# Shaping a minibinder for a phage tail assembly chaperone

The target is an Exiguobacterium phage tail assembly chaperone, possibly just one domain of it: METADRYAHEVDEASQNEVVQEKQYVSFSDLMDIDVSNRRAGSVKMMSIDGKWFEIPITALDADEESKIRKEAIKKKHGPRGQITEELDELKYNSLIVDKALDSRRTEISFRSPDLASKLGLPVPLPELIIPKLFGTVSLADASREVIALSGLDEPDGAMGK

The starting binder has 66 residues: SSLIEALAKAYYEAVKAYYEENEDEDEDEDDEDEDYSYLDFENPDYAERIYEYGEEYAEWLLEQLQ

Modelled complex:
């Protein structure tokens, strides 16, 4: 967590109404300076099953990464009359989103840890098995939505606020 | 590299065995209620994810042995 008092420096350029007058259009030079290998970084908070808050460092996902996770989390069910329905396994989806976004450069934790799986009584160290045993379902869903928002992949419908 | 690949394959087989062991084998006359999508190891995207995890696991394991 970083706290910076940049107010004094911004006061020297004290033109808060002039912020609206800053250049709004990208130049070609600005475009060429975009670092496409440097993804947006953030963090999410999740509540553990035993009531503790954890701040988890995350990075943005690209659309292909999200799409693969969503496709994998779709389950097909056959009803008694032969009808086929598709529904999203939300717990699996949210777990895989948080796991994929975990910024391993800023943390040593891993939701793919064999030691963690063993502690939880799991025979394989899959994040879709590990994460639901560690965190509450609602806060996990909230964290997943924050990852999607950081990634610029959220829909404007605003189905879920903070 | 060859050792990493062999360990990743073993990891993949362990995951597959876990899901096969937890599959409902007593699905009687009507398999229509079976949620088969959890066992889709023929999906290339799913196999790729599990193989990636297996390579990470293999690298971790070899570091523990050195």
């Amino acid at each position: 967590m970083e706290t910076a008092d940049r107010y004094a420096h911004e006061v020297d350029e004290a033109s808060q109404n002039e912020v609206v007058q800053e250049k709004q259009y990208v130049s070609f030079s600005d475009l060429m300076d975009i670092d496409v290998s440097n993804r947006r970084a953030g963090s999410v908070k999740m509540m553990s099953i035993d009531g503790k808050w954890f701040e988890i460092p995350i990075t943005a996902l690209d659309a292909d990464e999200e799409s693969k996770i969503r496709k994998e989390a779709i389950k097909k069910k056959h009803g008694p009359r032969g009808q086929i329905t598709e529904e999203l396994d939300e717990l699996k989806y949210n777990s895989l989103i948080v796991d994929k976004a975990l910024d391993s450069r800023r943390t040593e934790i891993s939701f793919r840890s064999p030691d963690l799986a063993s502690k939880l009584g799991l025979p394989v160290p899959l994040p879709e098995l590990i994460i639901p045993k560690l965190f509450g379902t609602v806060s996990l869903a909230d964290a997943s939505r924050e990852v999607i928002a950081l990634s610029g992949l959220d829909e404007p419908d605003g189905a879920m606020g903070k | 590299s060859s050792l990493i690949e062999a360990l990743a394959k073993a990891y993949y087989e362990a995951v597959k065995a876990y899901y096969e062991e937890n599959e409902d084998e007593d699905e009687d006359e009507d398999d229509e209620d079976e949620d088969y999508s959890y066992l889709d190891f023929e999906n290339p995207d799913y196999a790729e994810r599990i193989y990636e995890y297996g390579e990470e696991y293999a690298e971790w394991l070899l570091e523990q042995l050195q």

The site includes a hydrophobic stretch of the target from Pro123 to Pro127, a charged area around Lys68, Glu72 and Arg112, and a strand from Lys75 to His78. The binder brings two helices and a long acidic loop. Nothing here was measured: all structures and effects on binding are model predictions.

Each mutant is built from, and compared with, the best design so far. Edited residues belong to the binder, and the partners they touch belong to the target.

## The hydrophobic stretch and its neighbours

What does p.Tyr11Phe/p.Tyr38Glu do? Tyr11 rests on Pro125, while Tyr38 lies against Lys75 and hydrogen-bonds to Asp89. The mutant is expected to enhance affinity, and both edits are carried forward. In a shifted pose, Phe11 covers Val124, Pro125 and Leu126, and Glu38 only grazes Lys76. A fully nonpolar ring may suit this patch, though either edit could be responsible.

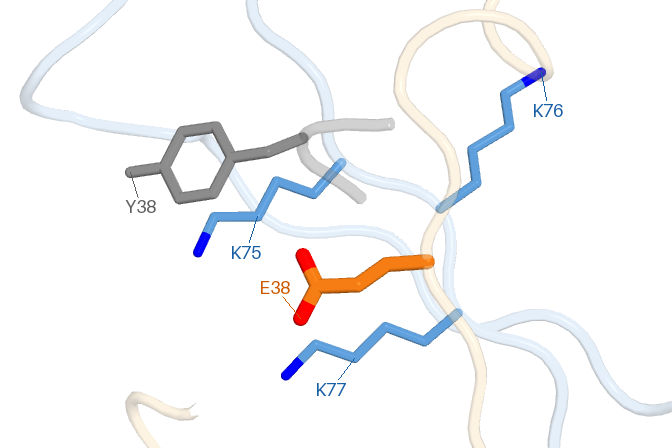
p.Tyr38Glu beside target Lys75, Lys76 and Lys77, with the old binder laid onto the new pose, the old side chain gray, the new one orange and target residues blue. Dashes in these pictures mark polar contacts in a single prediction; the text follows the consensus of the predictions, so the two can differ.

How does p.Asn43Ile/p.Tyr53Phe fare? Asn43 hydrogen-bonds to the backbone of Lys71, Glu72 and Ile74. Tyr53 bonds to the Pro125 backbone and touches Arg112 and Leu126. A large reduction in affinity is expected, and no reliable pose emerges. Neither new side chain can make those hydrogen bonds, but which edit matters is unresolved.

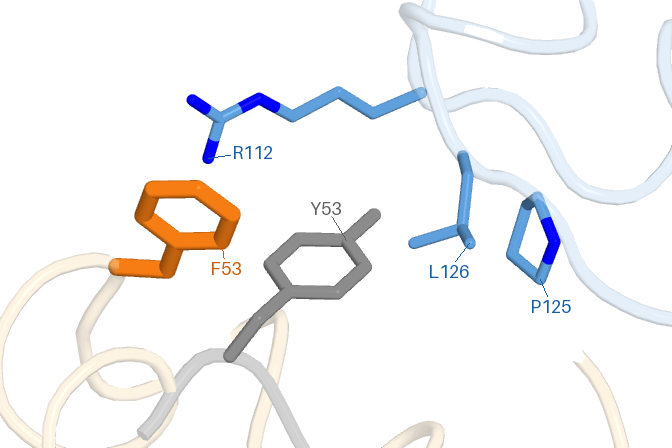
p.Tyr53Phe laid onto the earlier pose, with target Arg112, Pro125 and Leu126.

What about p.Tyr18Arg/p.Tyr53Phe/p.Tyr57Phe? Tyr18 sits on Leu122, Pro123 and Leu129, Tyr53 on Arg112 and Leu126, and Tyr57 on Pro114 and Pro125. Affinity is expected to fall sharply, with the binder's placement uncertain. Putting arginine against hydrophobic partners is one plausible cause.

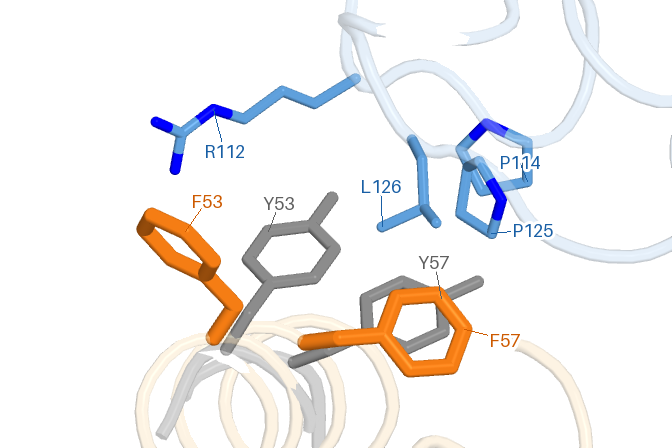
p.Tyr53Phe/p.Tyr57Phe laid onto the earlier pose, with target Arg112, Pro114, Pro125 and Leu126.

What follows from p.Ala14Met/p.Glu27Ala? Ala14 brushes Val124, and Glu27 has no lasting partner. Expected affinity is essentially unchanged, so the edits are not kept. Met14 packs against Val124, apparently to little benefit, and Ala27 stays unengaged.

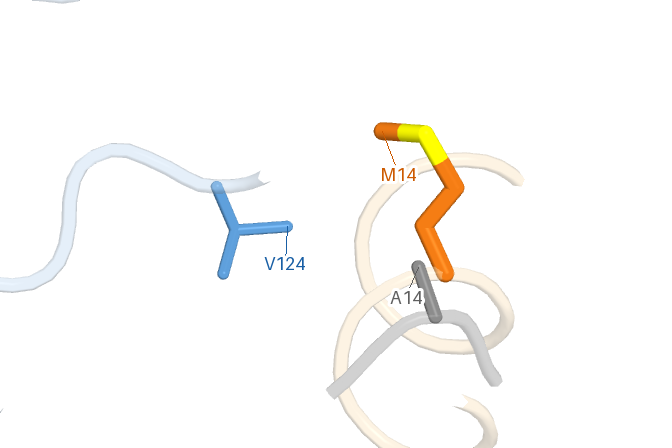
p.Ala14Met beside target Val124.

How does p.Tyr18Ile/p.Glu42Tyr compare? Tyr18 covers Leu122, Pro123 and Leu129, and Glu42 hydrogen-bonds to His78. This pair is expected to reduce affinity greatly and yields no dependable pose. Isoleucine is hydrophobic but may lack the ring's reach, and replacing Glu42 could also contribute.

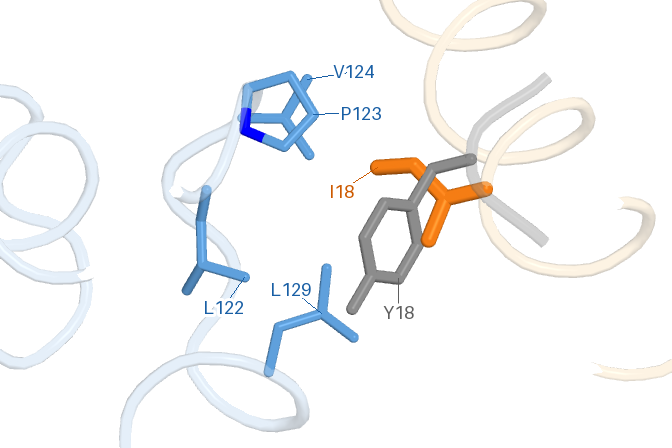
p.Tyr18Ile with target Leu122, Pro123, Val124 and Leu129.

What happens with p.Phe11Met/p.Glu38Phe/p.Glu52Gln? Phe11 spans Val124 to Leu126, Glu38 grazes Lys76, and Glu52 forms a salt bridge with Lys68. Expected affinity drops steeply. The binder shifts, Met11 keeps Val124 and Leu126 but loses Pro125, and the other two new residues hold no partner. Both the lost ring and the lost charge pair may count.

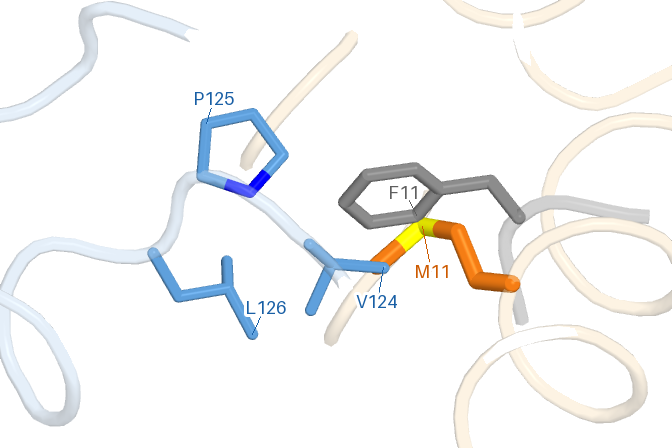
p.Phe11Met with target Val124, Pro125 and Leu126.

And p.Phe11Thr/p.Asp28Pro/p.Pro44Val? Phe11 covers that same patch, Asp28 has no steady partner, and Pro44 skims Lys76. These edits are expected to reduce affinity substantially. The pose moves, Thr11 scarcely reaches Leu126, and binder Val15 loses Val124 and Leu126. Pro28 and Val44 make no lasting contact. Threonine is probably too small and polar here.

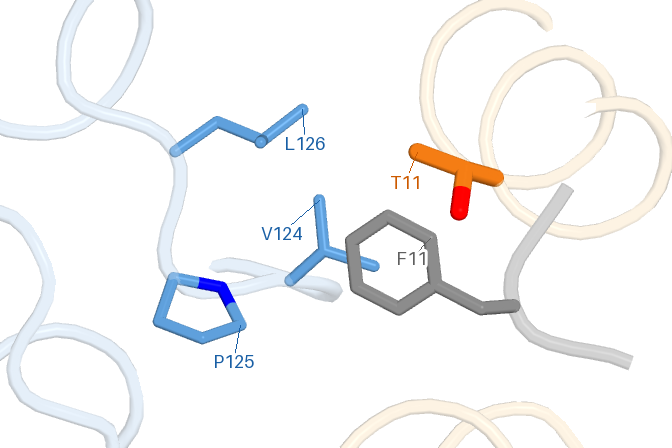
p.Phe11Thr with target Val124, Pro125 and Leu126.

## The charged area and the loop

What comes of p.Ser37Met/p.Arg49Glu? Ser37 is unengaged, while Arg49 pairs with Glu72 and leans on Leu96, close to the like-charged Arg112. Much lower affinity is expected, with no trustworthy pose. The charge reversal probably turns attraction to Glu72 into repulsion.

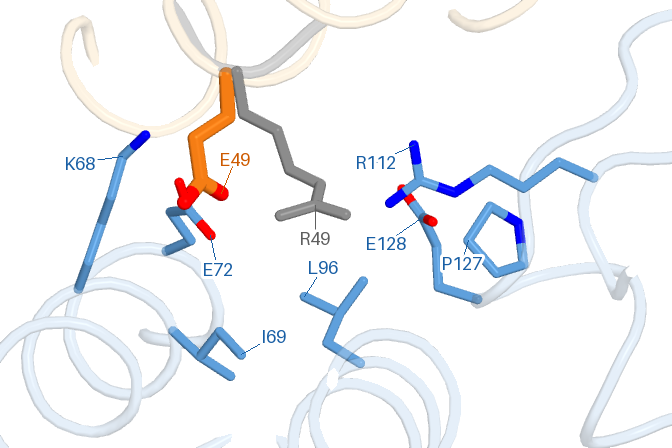
p.Arg49Glu laid onto the earlier pose, with target residues including Glu72, Leu96, Arg112 and Glu128.

Where does p.Tyr18Asn/p.Glu38Asp/p.Tyr53Val lead? Tyr18 lies on Leu122, Pro123 and Leu129, and Glu38 grazes Lys76. Tyr53 touches Arg112 and Leu126 and bonds to the Pro125 backbone. The mutant is expected to reduce affinity. In a shifted pose, Val53 keeps the packing without the bond, Asp38 has no partner, and Asn18 hardly reaches Pro123. Lost hydrophobic cover at position 18 is a likely contributor.

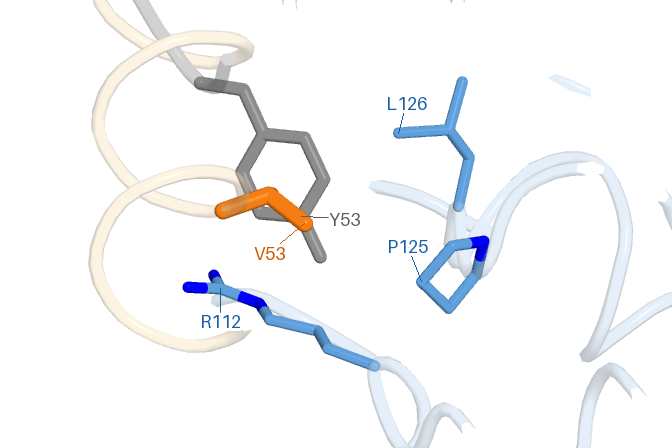
p.Tyr53Val with target Arg112, Pro125 and Leu126.

What is the effect of p.Glu34Gly/p.Ser37Tyr/p.Tyr46Val? Glu34 and Ser37 have no steady partners. Tyr46 touches Glu72 and Lys92 and hydrogen-bonds to Glu128. Together the edits are expected to enhance affinity, and this becomes the best design so far. Tyr37 packs against Lys75, Gly34 brushes His78, and Val46 keeps only Glu72. As the pose shifts, binder Tyr18 gains Val124 and binder Glu52 pairs with Arg112. The new loop contact and the reseating may both help, but no edit is tested alone.

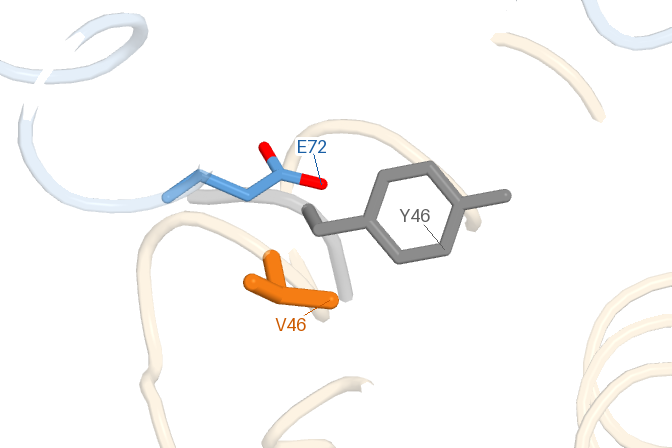
p.Tyr46Val beside target Glu72, with the old binder laid onto the new pose.

How does p.Tyr18Lys/p.Val46Ala/p.Glu56Arg perform? Tyr18 now rests on Pro123, Val124 and Leu129, Val46 touches Glu72, and Glu56 pairs with Arg112. Expected affinity falls a long way, and the pose is unresolved. Arg56 would face a like charge and Lys18 a greasy patch, so either could be responsible.

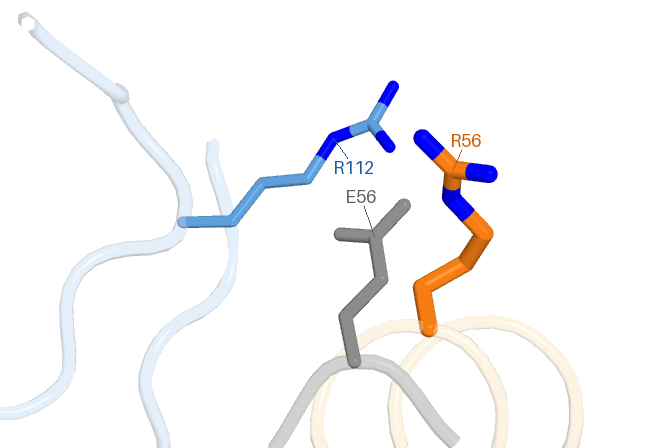
p.Glu56Arg laid onto the earlier pose, with target Arg112.

What does p.Asp28Ile/p.Tyr36Lys/p.Arg49Leu bring? Asp28 is unengaged, and Tyr36 skims Lys76 to His78. Arg49 now bridges Glu72 and Glu128 and touches Leu96, near Lys92. A steep reduction in affinity is expected, without a credible pose. Leucine might suit Leu96 but cannot pair with either glutamate.

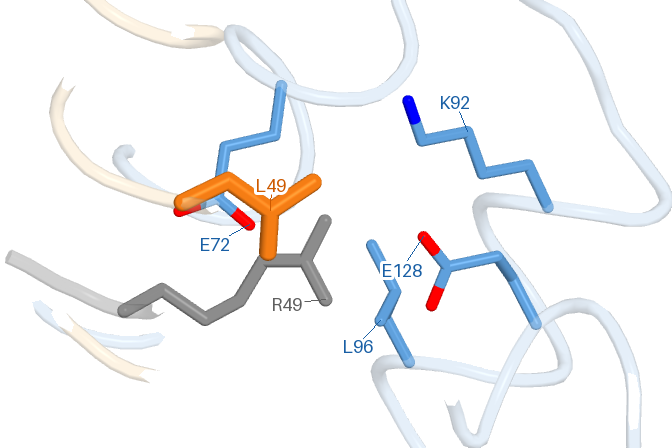
p.Arg49Leu with target Glu72, Lys92, Leu96 and Glu128.

What about p.Asp35Tyr/p.Phe41Met/p.Tyr53Ile? Asp35 brushes Lys77 and His78, and Phe41 has no steady partner. Tyr53 now hydrogen-bonds to Asp99 and touches Arg112, Leu126 and Pro127. Little change in affinity is expected, and the mutant is set aside. Ile53 keeps the packing but not the bond, and Met41 stays unengaged. Tyr35 lies on Lys77, Gly79 and Pro80 and bonds to Gln83, while the loop gains backbone bonds to the target strand. Gains may offset losses, or the Tyr53 hydroxyl may matter little.

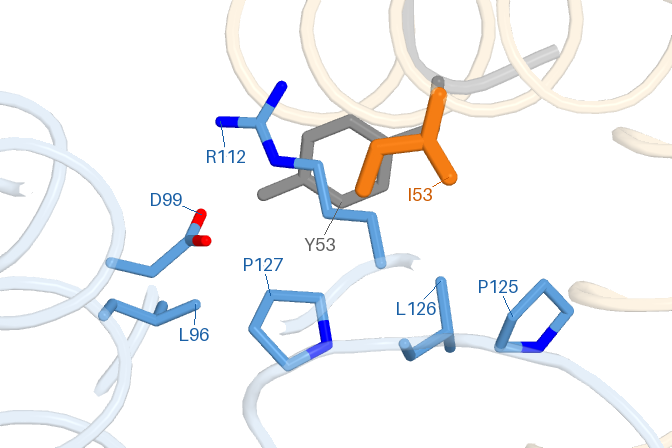
p.Tyr53Ile with target residues including Asp99, Arg112, Leu126 and Pro127.

How does p.Asp35His/p.Asp45Tyr/p.Trp60Phe turn out? Asp35 brushes Lys77 and His78, Asp45 meets Lys68, and Trp60 rests on Pro114. The combination is expected to reduce affinity. His35 only grazes Lys77 and Tyr45 adds Lys71, but Phe60 loses Pro114 and binder Glu52 parts from Arg112. The smaller ring, and the removal of an acid beside lysines, may both cost something.

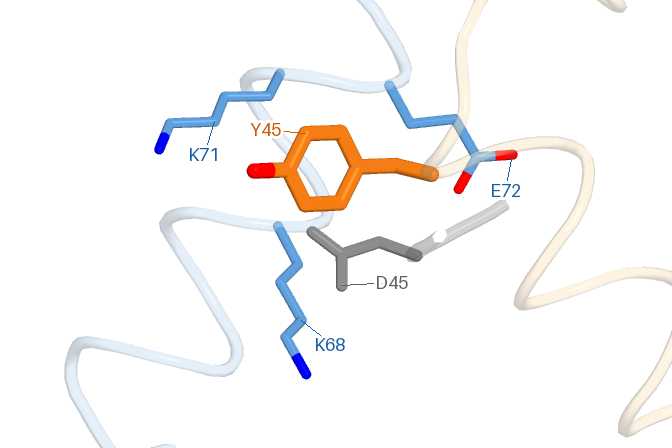
p.Asp45Tyr with target Lys68, Lys71 and Glu72.

What results from p.Glu32Ile/p.Tyr36Trp/p.Arg49Tyr? Glu32 is unengaged, Tyr36 skims the target strand, and Arg49 bridges Glu72 and Glu128. Far weaker affinity is expected, and no convincing pose forms. Tyrosine offers bulk and a hydroxyl, but these glutamates seem to need a positive charge.

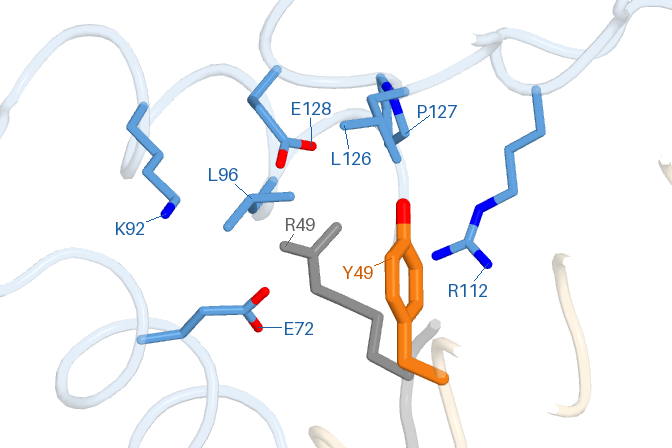
p.Arg49Tyr with target residues including Glu72, Leu96 and Glu128.

And p.Asp28Lys/p.Arg49Val? Asp28 has no steady partner, whereas Arg49 holds both glutamates and touches Leu96. The pair is expected to reduce affinity severely, leaving placement uncertain. Since Asp28 makes no lasting contact, the short, uncharged valine is the likelier cause.

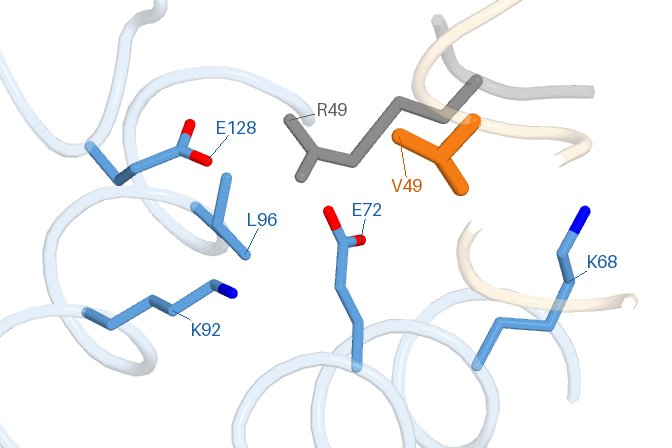
p.Arg49Val with target residues including Glu72, Leu96 and Glu128.

## Rings around the target's prolines

What happens with p.Tyr18His/p.Tyr36Leu/p.Glu52Trp? Tyr18 covers Pro123, Val124 and Leu129, Tyr36 skims the strand, and Glu52 pairs with Arg112. Expected affinity is much reduced, and no pose is dependable. Histidine's smaller, more polar ring may cover the patch poorly, and tryptophan cannot make the salt bridge.

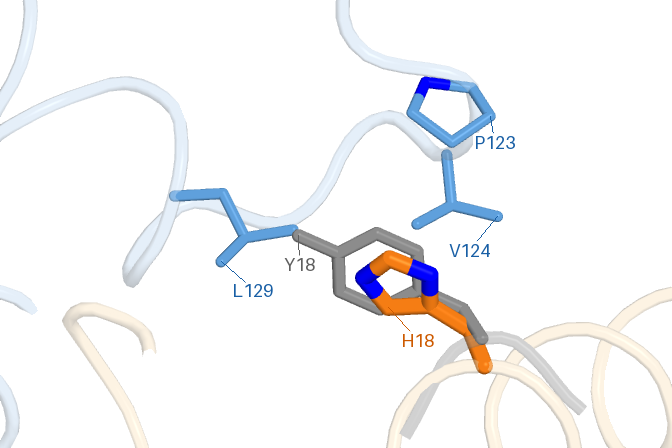
p.Tyr18His laid onto the earlier pose, with target Pro123, Val124 and Leu129.

How does p.Phe11Thr/p.Tyr57Phe fare? Phe11 touches Pro125, and Tyr57 touches Pro114 and Pro125. A large loss of affinity is expected, with no reliable pose. Threonine again removes a ring from Pro125, a plausible cause, though the missing Tyr57 hydroxyl may also matter.

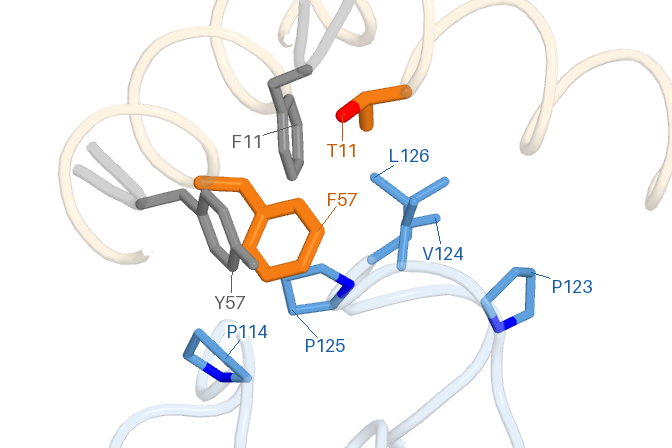
p.Phe11Thr/p.Tyr57Phe with target Pro114 and Pro123 to Leu126.

## What the target wants

The best design overall carries p.Tyr11Phe/p.Glu34Gly/p.Ser37Tyr/p.Tyr38Glu/p.Tyr46Val. It has a confidently modelled interface and is expected to enhance affinity over the start.

Its sequence is: SSLIEALAKAFYEAVKAYYEENEDEDEDEDDEDGDYYELDFENPDVAERIYEYGEEYAEWLLEQLQ

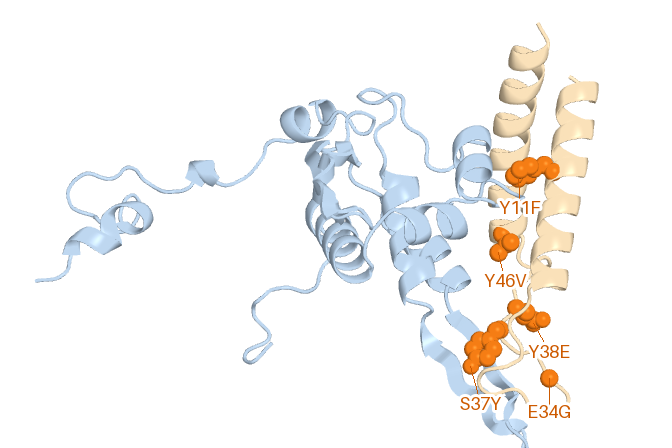
The final complex, with the target pale blue, the binder pale orange and side chains that differ from the start as orange spheres.

The predictions favor broad nonpolar cover from the binder's first helix: Phe11 on target Pro125, Val15 on Val124 and Leu126, and Tyr18 on Pro123, Val124 and Leu129. From the second helix, they favor Tyr57 and Trp60 over target Pro114, and tyrosine or possibly isoleucine at position 53 against Leu126 and Pro127.

They also favor matched charges, with binder Arg49 between target Glu72 and Glu128, and binder Glu52 and Glu56 facing Arg112. Binder Tyr37 on Lys75 and Val46 on Glu72 belong to the favored arrangement, although additional contacts alone do not ensure a predicted gain.

Because edits always came in groups, the warnings are inferences from recurring patterns. The predictions argue against replacing binder Arg49 or Tyr18, giving up the ring at position 11, and removing the acids that face target Arg112.